# A nanobody against the protease Prp, mutation by mutation

A leucine that follows two consecutive glycines marks a surface loop of Prp, the ribosomal processing cysteine protease of Spirochaeta thermophila. The starting nanobody (VHH) lay against this loop and the helix and strand beside it. Every structure and binding effect described here was a computational prediction, and none was measured.

Target: MIRVLLEVQEGVLRTLEVEGHATRRGSLSIPCAGVSILARTAARLLEERLGGLLEGEASEEGSLWIRIPFVATDREWLEGVTAFLKKGFEDLAREYPEDIDYREE

Starting design: QVQLQESGGGLVQAGGSLRLSCAASGRIDSKYDMGWFRKAPGKEREFVAAIRGIDGRLYYADSVKGRFAFSRDNAKNTVYLQMNSLKPEDTAVYYCVAKESRYDSDSFTIGKLYWGQGTQVTVSS

Co-folded model of the target and the binder:
Amino acid sequence: MIRVLLEVQEGVLRTLEVEGHATRRGSLSIPCAGVSILARTAARLLEERLGGLLEGEASEEGSLWIRIPFVATDREWLEGVTAFLKKGFEDLAREYPEDIDYREE
Amino acid sequence: QVQLQESGGGLVQAGGSLRLSCAASGRIDSKYDMGWFRKAPGKEREFVAAIRGIDGRLYYADSVKGRFAFSRDNAKNTVYLQMNSLKPEDTAVYYCVAKESRYDSDSFTIGKLYWGQGTQVTVSS
């Protein structure tokens, strides 16, 4: 079971947490690959926009958390990114309900 | 791991200028993205300015663009935030931050932010 938590405040992402299946060496499952690409793309996109000032950590077991320690001044853009991530994780959890547990707070 | 120390805060009248400094304990060239955040009472911490370590690209929050200038002195391992045309709304504790901008090939490319202790900037009307 892959657990995905998004913390969203006033339409803007504050925290993304991913726990569960490792994505290190070896084969990736389709649910793991989907979660991984969404989370990695979010981190890279935000880093590019903000100069890489995302807080976060990835473990050897495949756990990940990222945190935005500020209210972004590009609010509309960040709201769009947030909406995209919500939809992506919702769709993955709907398609793989036995593999992905998605929660928004 | 890097340690950061801010200085240069103080009290200034609206329209005035201040220059914040942030000294790093080690080399802050292409390995680190550097930035400034601020926290006002009753508000969440907000992004102000950043430099991308690998290519030197500068980013500014819309609220400070044209008024604030970020610069880096690699010889002194120090970054600066020149704040001009200050407004009461700029009143906050200003924090220097650093993050190693390397890519982890085995997982997500995310590093921890290192925060300074903060320096108070107060802009009187």
């Amino acid at each position: 079971m892959i657990r995905v938590l998004l913390e969203v405040q006033e339409g803007v992402l504050r925290t993304l947490e991913v726990e569960g299946h490792a994505t290190r060496r070896g084969s990736l499952s389709i649910p793991c690959a989907g979660v991984s690409i969404l989370a990695r793309t979010a981190a890279r996109l935000l880093e590019e926009r903000l100069g890489g000032l995302l807080e976060g950590e990835a473990s050897e077991e495949g756990s990940l958390w990222i945190r935005i320690p500020f209210v972004a001044t590009d609010r509309e853009w960040l709201e769009g990114v947030t909406a995209f991530l919500k939809k992506g994780f919702e769709d993955l959890a709907r398609e793989y309900p036995e593999d992905i547990d998605y929660r928004e707070e | 791991q890097v340690q950061l120390q801010e200085s240069g805060g103080g009290l200034v009248q609206a329209g005035g200028s201040l220059r914040l400094s942030c000294a790093a304990s080690g080399r802050i060239d292409s390995k680190y993205d550097m930035g400034w955040f601020r926290k006002a009472p009753g508000k969440e911490r907000e992004f102000v300015a950043a430099i991308r370590g690998i290519d030197g690209r500068l980013y500014y929050a819309d609220s400070v663009k044209g008024r604030f200038a970020f610069s880096r002195d690699n010889a002194k391992n120090t970054v600066y935030l020149q704040m001009n045309s200050l407004k009461p709304e700029d009143t906050a504790v200003y924090y220097c931050v650093a993050k190693e901008s390397r890519y982890d090939s085995d997982s997500f490319t995310i590093g921890k932010l290192y925060w300074g202790q903060g320096t108070q900037v107060t802009v009187s009307s």

Residues are numbered sequentially along each chain, without an antibody numbering scheme. The leucine is target L53. A script chose the mutations and applied them to the running best, initially the starting design.

## Step 1: Y59->L, Y103->A, L113->E

Binder Y59 (CDR2) grazed target R49 and L50, Y103 (CDR3) had no stable contact, and L113 (CDR3) packed against target E55. Following Y59->L, Y103->A and L113->E, the complex showed impaired predicted binding. The variant could not be placed with confidence. A glutamate beside E55 may have been repelled, but the three effects could not be separated.

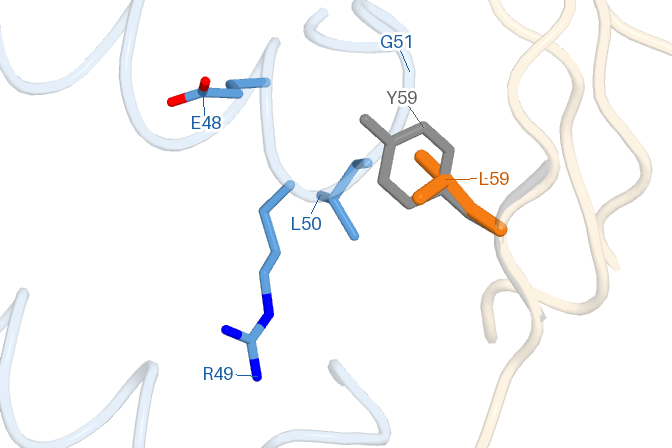
Y59->L overlaid on the earlier pose near target R49 and L50, with the old side chain gray, the new one orange and target residues blue. The close-ups each come from a single predicted structure, whose polar contacts are dashed; the text goes by what most predictions agree on, which may be fewer bonds.

## Step 2: L113->G

Binder L113 rested on target E55. Modeled alone, L113->G appeared to impair binding. No reliable pose emerged. Glycine removes the side chain and loosens the backbone, either of which could have unsettled this end of CDR3.

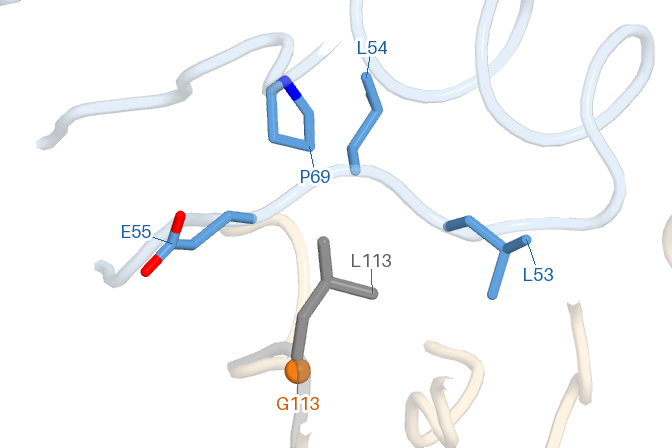
L113->G overlaid on the earlier pose near target L53, L54 and E55.

## Step 3: G35->D

Binder G35 (CDR1) made no lasting target contact. The computed verdict on G35->D was sharply reduced binding. The pose became uncertain. With target L53 nearby, the aspartate probably forced both bulk and charge into a tight, nonpolar space.

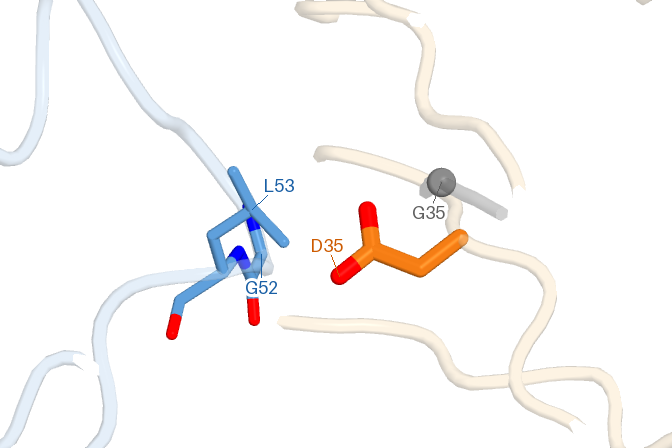
G35->D with target G52 and L53.

## Step 4: S107->W

Binder S107 (CDR3) had no steady partner on the target. With S107->W, predicted binding improved, and the variant became the running best. The tryptophan packed against target V18, S36, R40 and L64. Its broad ring could cover nonpolar side chains and the arginine's stem, which serine was too short to reach. That apparently outweighed losing binder D33's hydrogen bond to the target G52 backbone and binder K99's packing on G52.

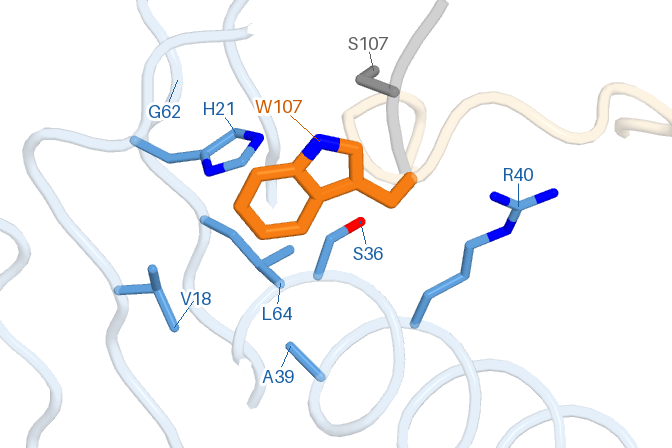
S107->W with target V18, S36, R40 and L64.

## Step 5: K99->W

In the new running best, binder K99 (CDR3) formed a salt bridge with target E47 and hydrogen bonds to the backbone of G52 and L54. K99->W lowered the predicted affinity steeply. No dependable pose was found. A rigid, neutral ring probably could not replace a flexible amine that served both an acid and backbone carbonyls.

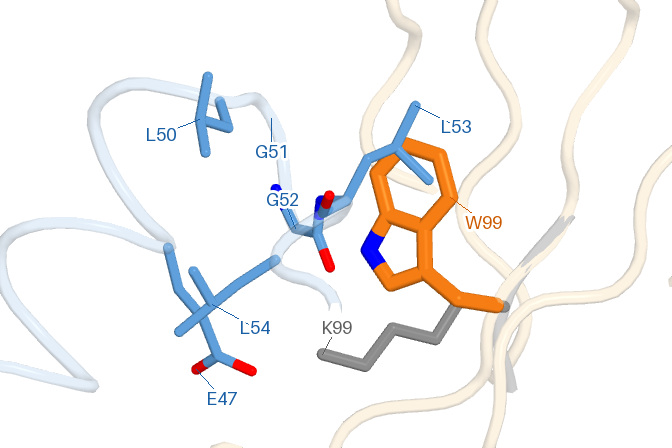
K99->W overlaid on the earlier pose near target E47, G52 and L54.

## Step 6: I51->L

Binder I51 (CDR2) only brushed target G51. Following I51->L, the complex showed essentially unchanged predicted binding, and the mutation was not kept. Leucine made no steady contact. Binder A50 gained packing on target G51, while binder R45 lost a salt bridge to target E55 and binder I110 left target L64. Swapping isomers at a marginal contact seemed to matter little.

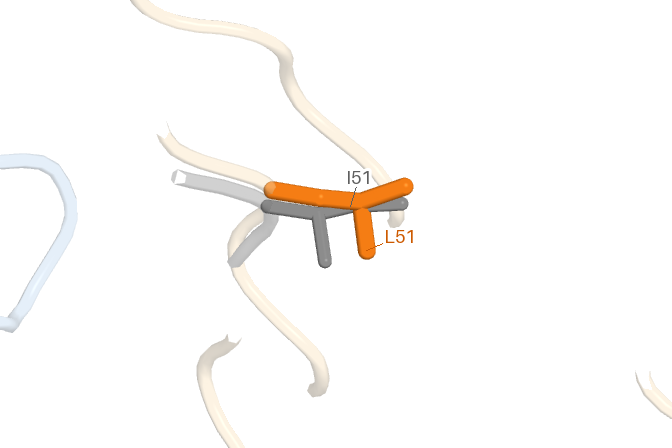
I51->L, with no target residue close enough to draw.

## Step 7: D33->Y

Binder D33 (CDR1) packed on target G52. In the model, D33->Y appeared to impair binding severely. Yet tyrosine packed on both target G51 and G52, and binder F37 gained target F70, although binder I110 lost target L64. These contacts did not explain the size of the drop; the ring may have been too bulky against the glycines.

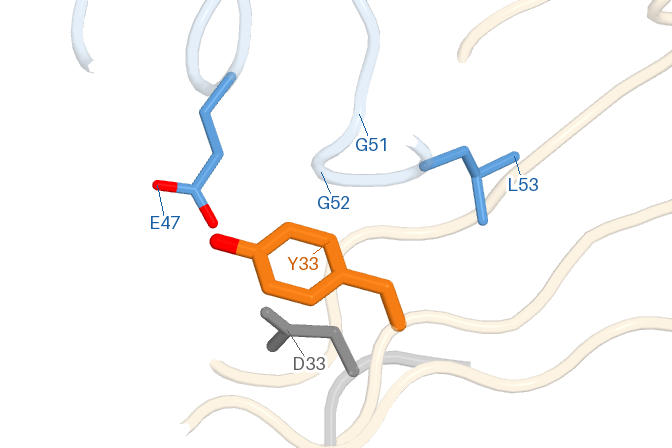
D33->Y with target G51, G52 and L53.

## Step 8: K99->H, S105->T, L113->V

In binder CDR3, K99 bonded to target E47 and the loop backbone, S105 grazed target R40, and L113 packed on target L53 and E55. The computed verdict on K99->H, S105->T and L113->V was greatly reduced binding. The variant had no trustworthy pose. Histidine is shorter than lysine and mostly neutral, and valine reaches less far than leucine, so more than one mutation may have contributed.

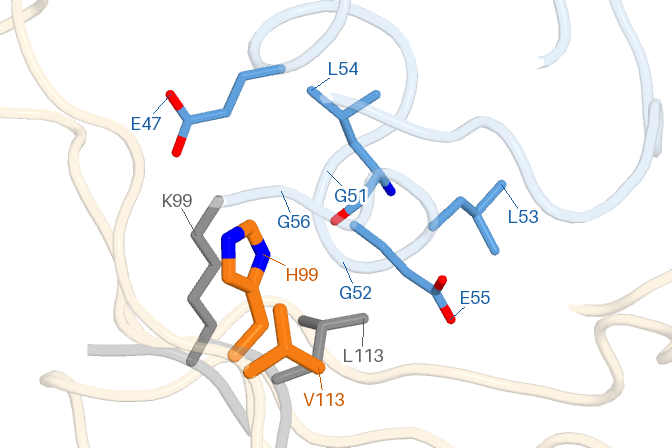
K99->H and L113->V with target E47, L53, L54 and E55.

## Step 9: F108->L

Binder F108 (CDR3) lay in light contact with target T23 and A58. On the matter of F108->L, predicted binding was about the same, and phenylalanine stayed. Leucine packed on target R40, but binder K99 lost its hydrogen bond to target L54 and binder W107 lost target S36. Gains and losses may have canceled.

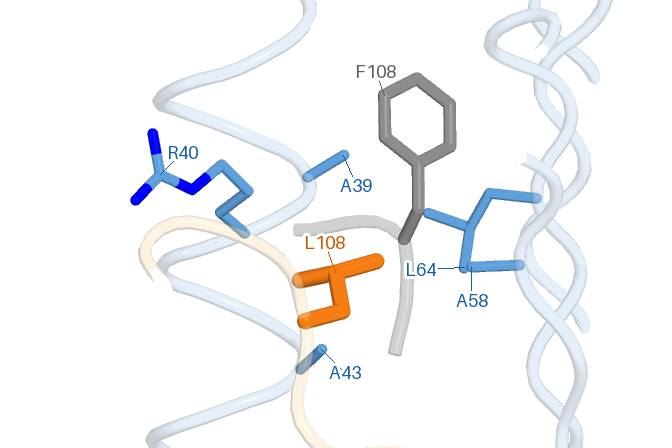
F108->L with target R40 and A58, the old binder overlaid on the new pose.

## Step 10: R52->Q

Binder R52 (CDR2) packed on target G51. Relative to the running best, R52->Q neither raised nor lowered the predicted affinity appreciably, and it was set aside. Glutamine only skimmed G51. Binder R45 gained a backbone hydrogen bond with target F70, and binder D33 lost its packing on target G52. The arginine's charge seemed dispensable.

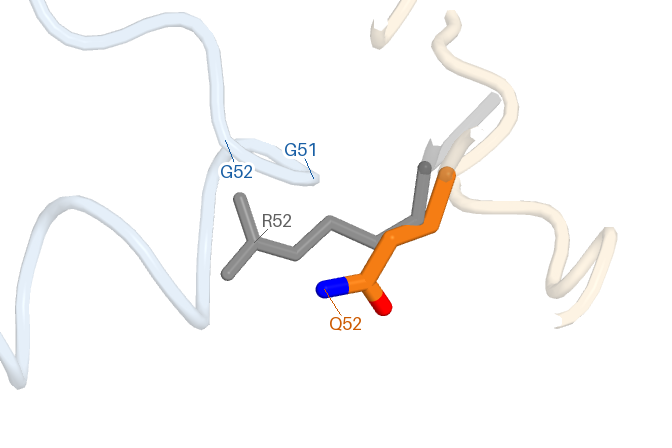
R52->Q with target G51 and G52.

## Step 11: L113->S

Binder L113 lay against target L53 and E55. Following L113->S, the complex showed heavily impaired predicted binding. Its pose was unresolved. Serine is less flexible than glycine, so the two single mutations together pointed to the missing nonpolar side chain as the likelier problem.

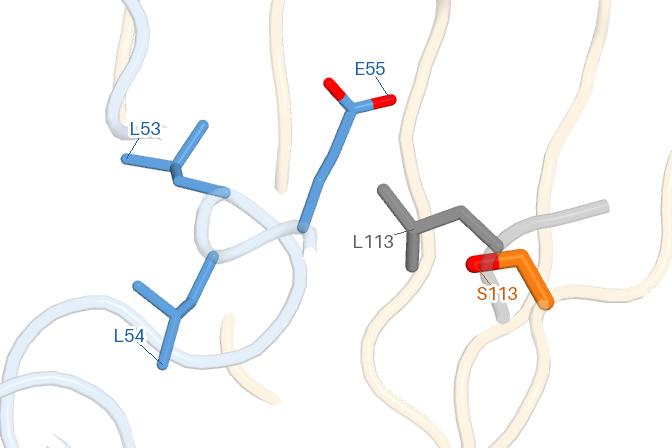
L113->S with target L53, L54 and E55.

## Step 12: G35->N

Binder G35 now just touched target L53. G35->N appeared to impair modeled binding drastically. No confident placement was obtained. Neutral asparagine thus shared aspartate's fate, which suggested that size or polarity was enough to disturb this spot, even without a charge.

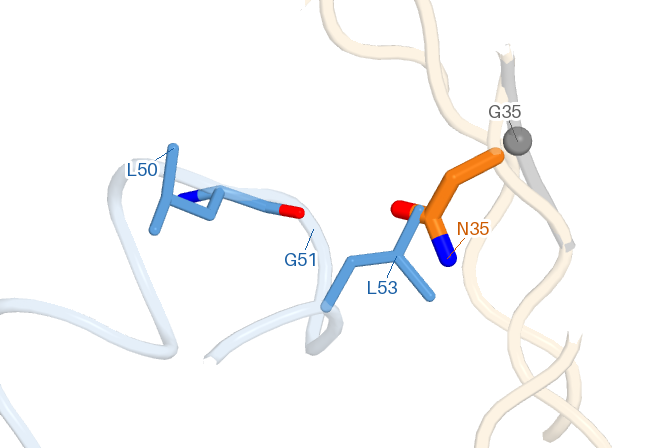
G35->N overlaid on the earlier pose near target L50, G51 and L53.

## Step 13: Y59->W, D104->L, L113->W

Binder Y59 packed on target G51, D104 (CDR3) had no regular contact, and L113 met target L53 and E55. The computed verdict on Y59->W, D104->L and L113->W was much weaker binding. The pose could not be trusted. Either tryptophan might have crowded the target loop, though neither was tested alone.

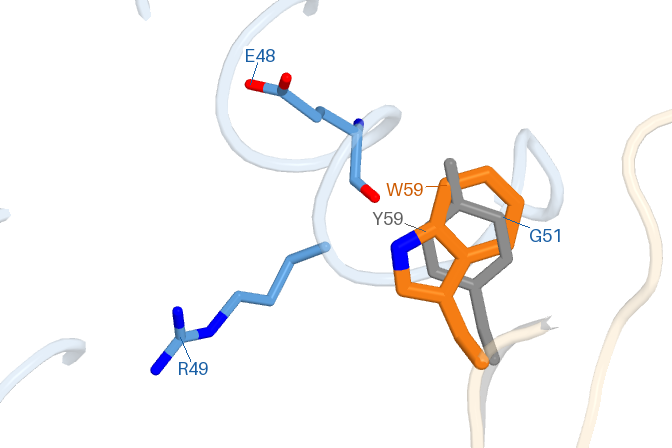
Y59->W overlaid on the earlier pose near target E48, R49 and G51.

## Step 14: M34->G, S105->W, L113->F

Binder M34 (CDR1) grazed target L53, S105 grazed target R40, and L113 packed on target L53 and E55. With M34->G, S105->W and L113->F, predicted binding suffered badly. No convincing pose remained. Residue 34 usually points into a nanobody's core, so glycine may have undermined the fold, and the two aromatic rings could not be judged separately.

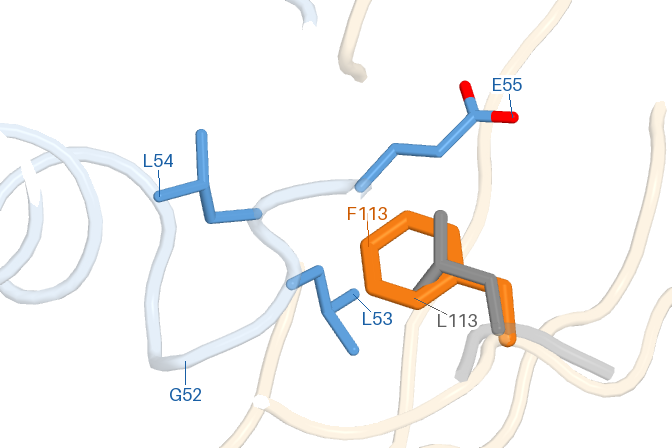
L113->F overlaid on the earlier pose near target L53, L54 and E55.

## Step 15: T109->F

Binder T109 (CDR3) had no consistent target contact. T109->F left the expected affinity about level with the running best and was not carried forward. Phenylalanine found no partner either. Binder D106 gained a salt bridge with target R25, while binder W107 lost target S36. An added ring evidently offered little without a surface to cover.

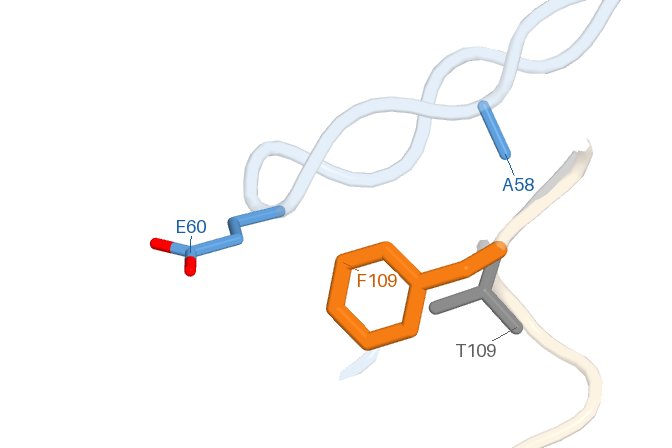
T109->F with target A58 and E60.

## Step 16: D33->N, A50->P, F108->W

Binder D33 packed on target G52, A50 (CDR2) packed on target L53, and F108 lightly touched target T23 and A58. Following D33->N, A50->P and F108->W, the complex showed improved predicted binding and became the running best.

Asparagine packed on target G51 and G52, proline brushed R49, L50, G51 and L53, and tryptophan packed on A58 and L64. Binder framework residue F47 gained packing on target L53 and V71 and a backbone hydrogen bond with F70. In exchange, binder F37 lost target L53, binder Y59 lost target G51, and binder K99 lost its hydrogen bond to target G52. The larger ring and reseated framework plausibly helped, but no single mutation could be credited.

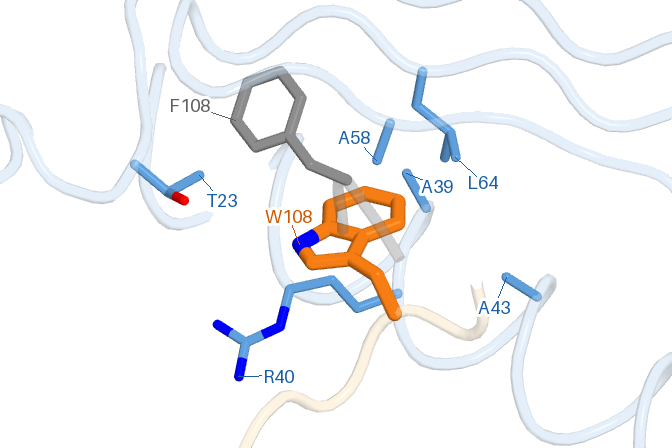
F108->W with target T23, A58 and L64, the old binder overlaid on the new pose.

## Step 17: I51->M, K99->Y, I110->V

Binder I51 now packed on target R49, V71 and D74, and I110 (CDR3) on target A58. Binder K99 paired with target E47, packed on L53 and hydrogen-bonded to the L54 backbone. Modeled together, I51->M, K99->Y and I110->V appeared to impair binding greatly. The pose was undetermined. Losing the lysine was a likely cause, given step 5, although the other mutations also altered packing residues.

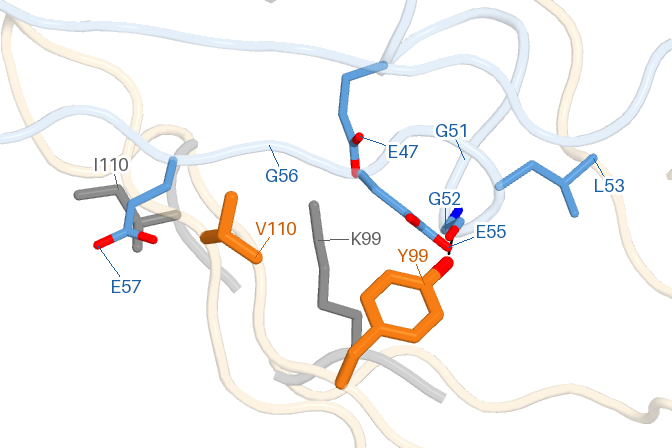
K99->Y and I110->V with target E47, L53 and G56.

## Step 18: G53->Q

Binder G53 (CDR2) made glancing contact with target R49. The computed verdict on G53->Q was strongly reduced binding. Glutamine made no steady contact. Binder I51 lost its packing on R49, binder R52 lost its backbone hydrogen bond to R49, and binder F47 lost target V71. New contacts from binder W107 to target S36 and binder W108 to target H21 did not compensate. Glycine may have permitted the turn that held CDR2 against the target.

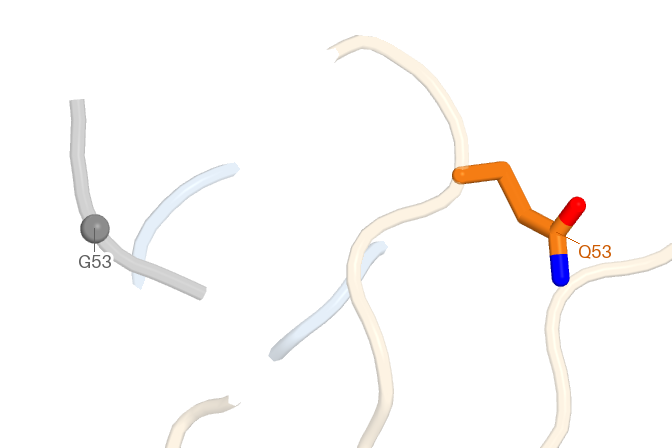
G53->Q, with the old binder overlaid on the new pose and no target residue close enough to draw.

## The resulting design

The best design came from step 16 and carried D33->N, A50->P, S107->W and F108->W. Its predicted binding was far better than the start's, with moderate confidence in the interface.

Final design: QVQLQESGGGLVQAGGSLRLSCAASGRIDSKYNMGWFRKAPGKEREFVAPIRGIDGRLYYADSVKGRFAFSRDNAKNTVYLQMNSLKPEDTAVYYCVAKESRYDSDWWTIGKLYWGQGTQVTVSS

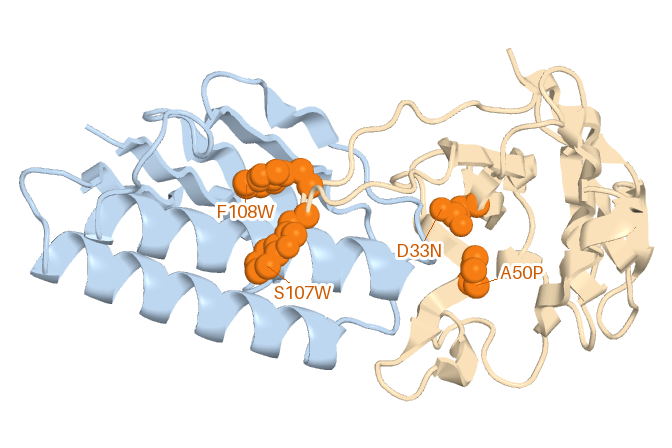
The final complex, with the target pale blue, the binder pale orange and side chains that differ from the start as orange spheres.

## What the predictions favored

Around target L53, the predictions favored nonpolar cover from binder F47, V97 and L113, with lysine at binder 99 reaching target E47 and the L54 backbone. The binder framework extended the interface: F37, E46 and F47 lay along target P69 to V71, and E44 paired with target R14. In CDR2, binder I51 and the R52 backbone held target R49.

A large aromatic at binder 107 gave the only isolated gain, and in the final model it lay on target R40 and R44. Binder W108 covered target A58 and L64, with I110 also on A58. W108, N33 and P50 were supported only as a group.

The predictions argued against replacing binder K99 or L113, although only tryptophan at 99 and glycine and serine at 113 were tested alone. They also disfavored tyrosine at binder 33 and the polar side chains tried in place of binder G35 and G53. Overall, they favored keeping the close fit around the target's glycine loop and adding bulk where CDR3 could reach the neighboring helix and strand.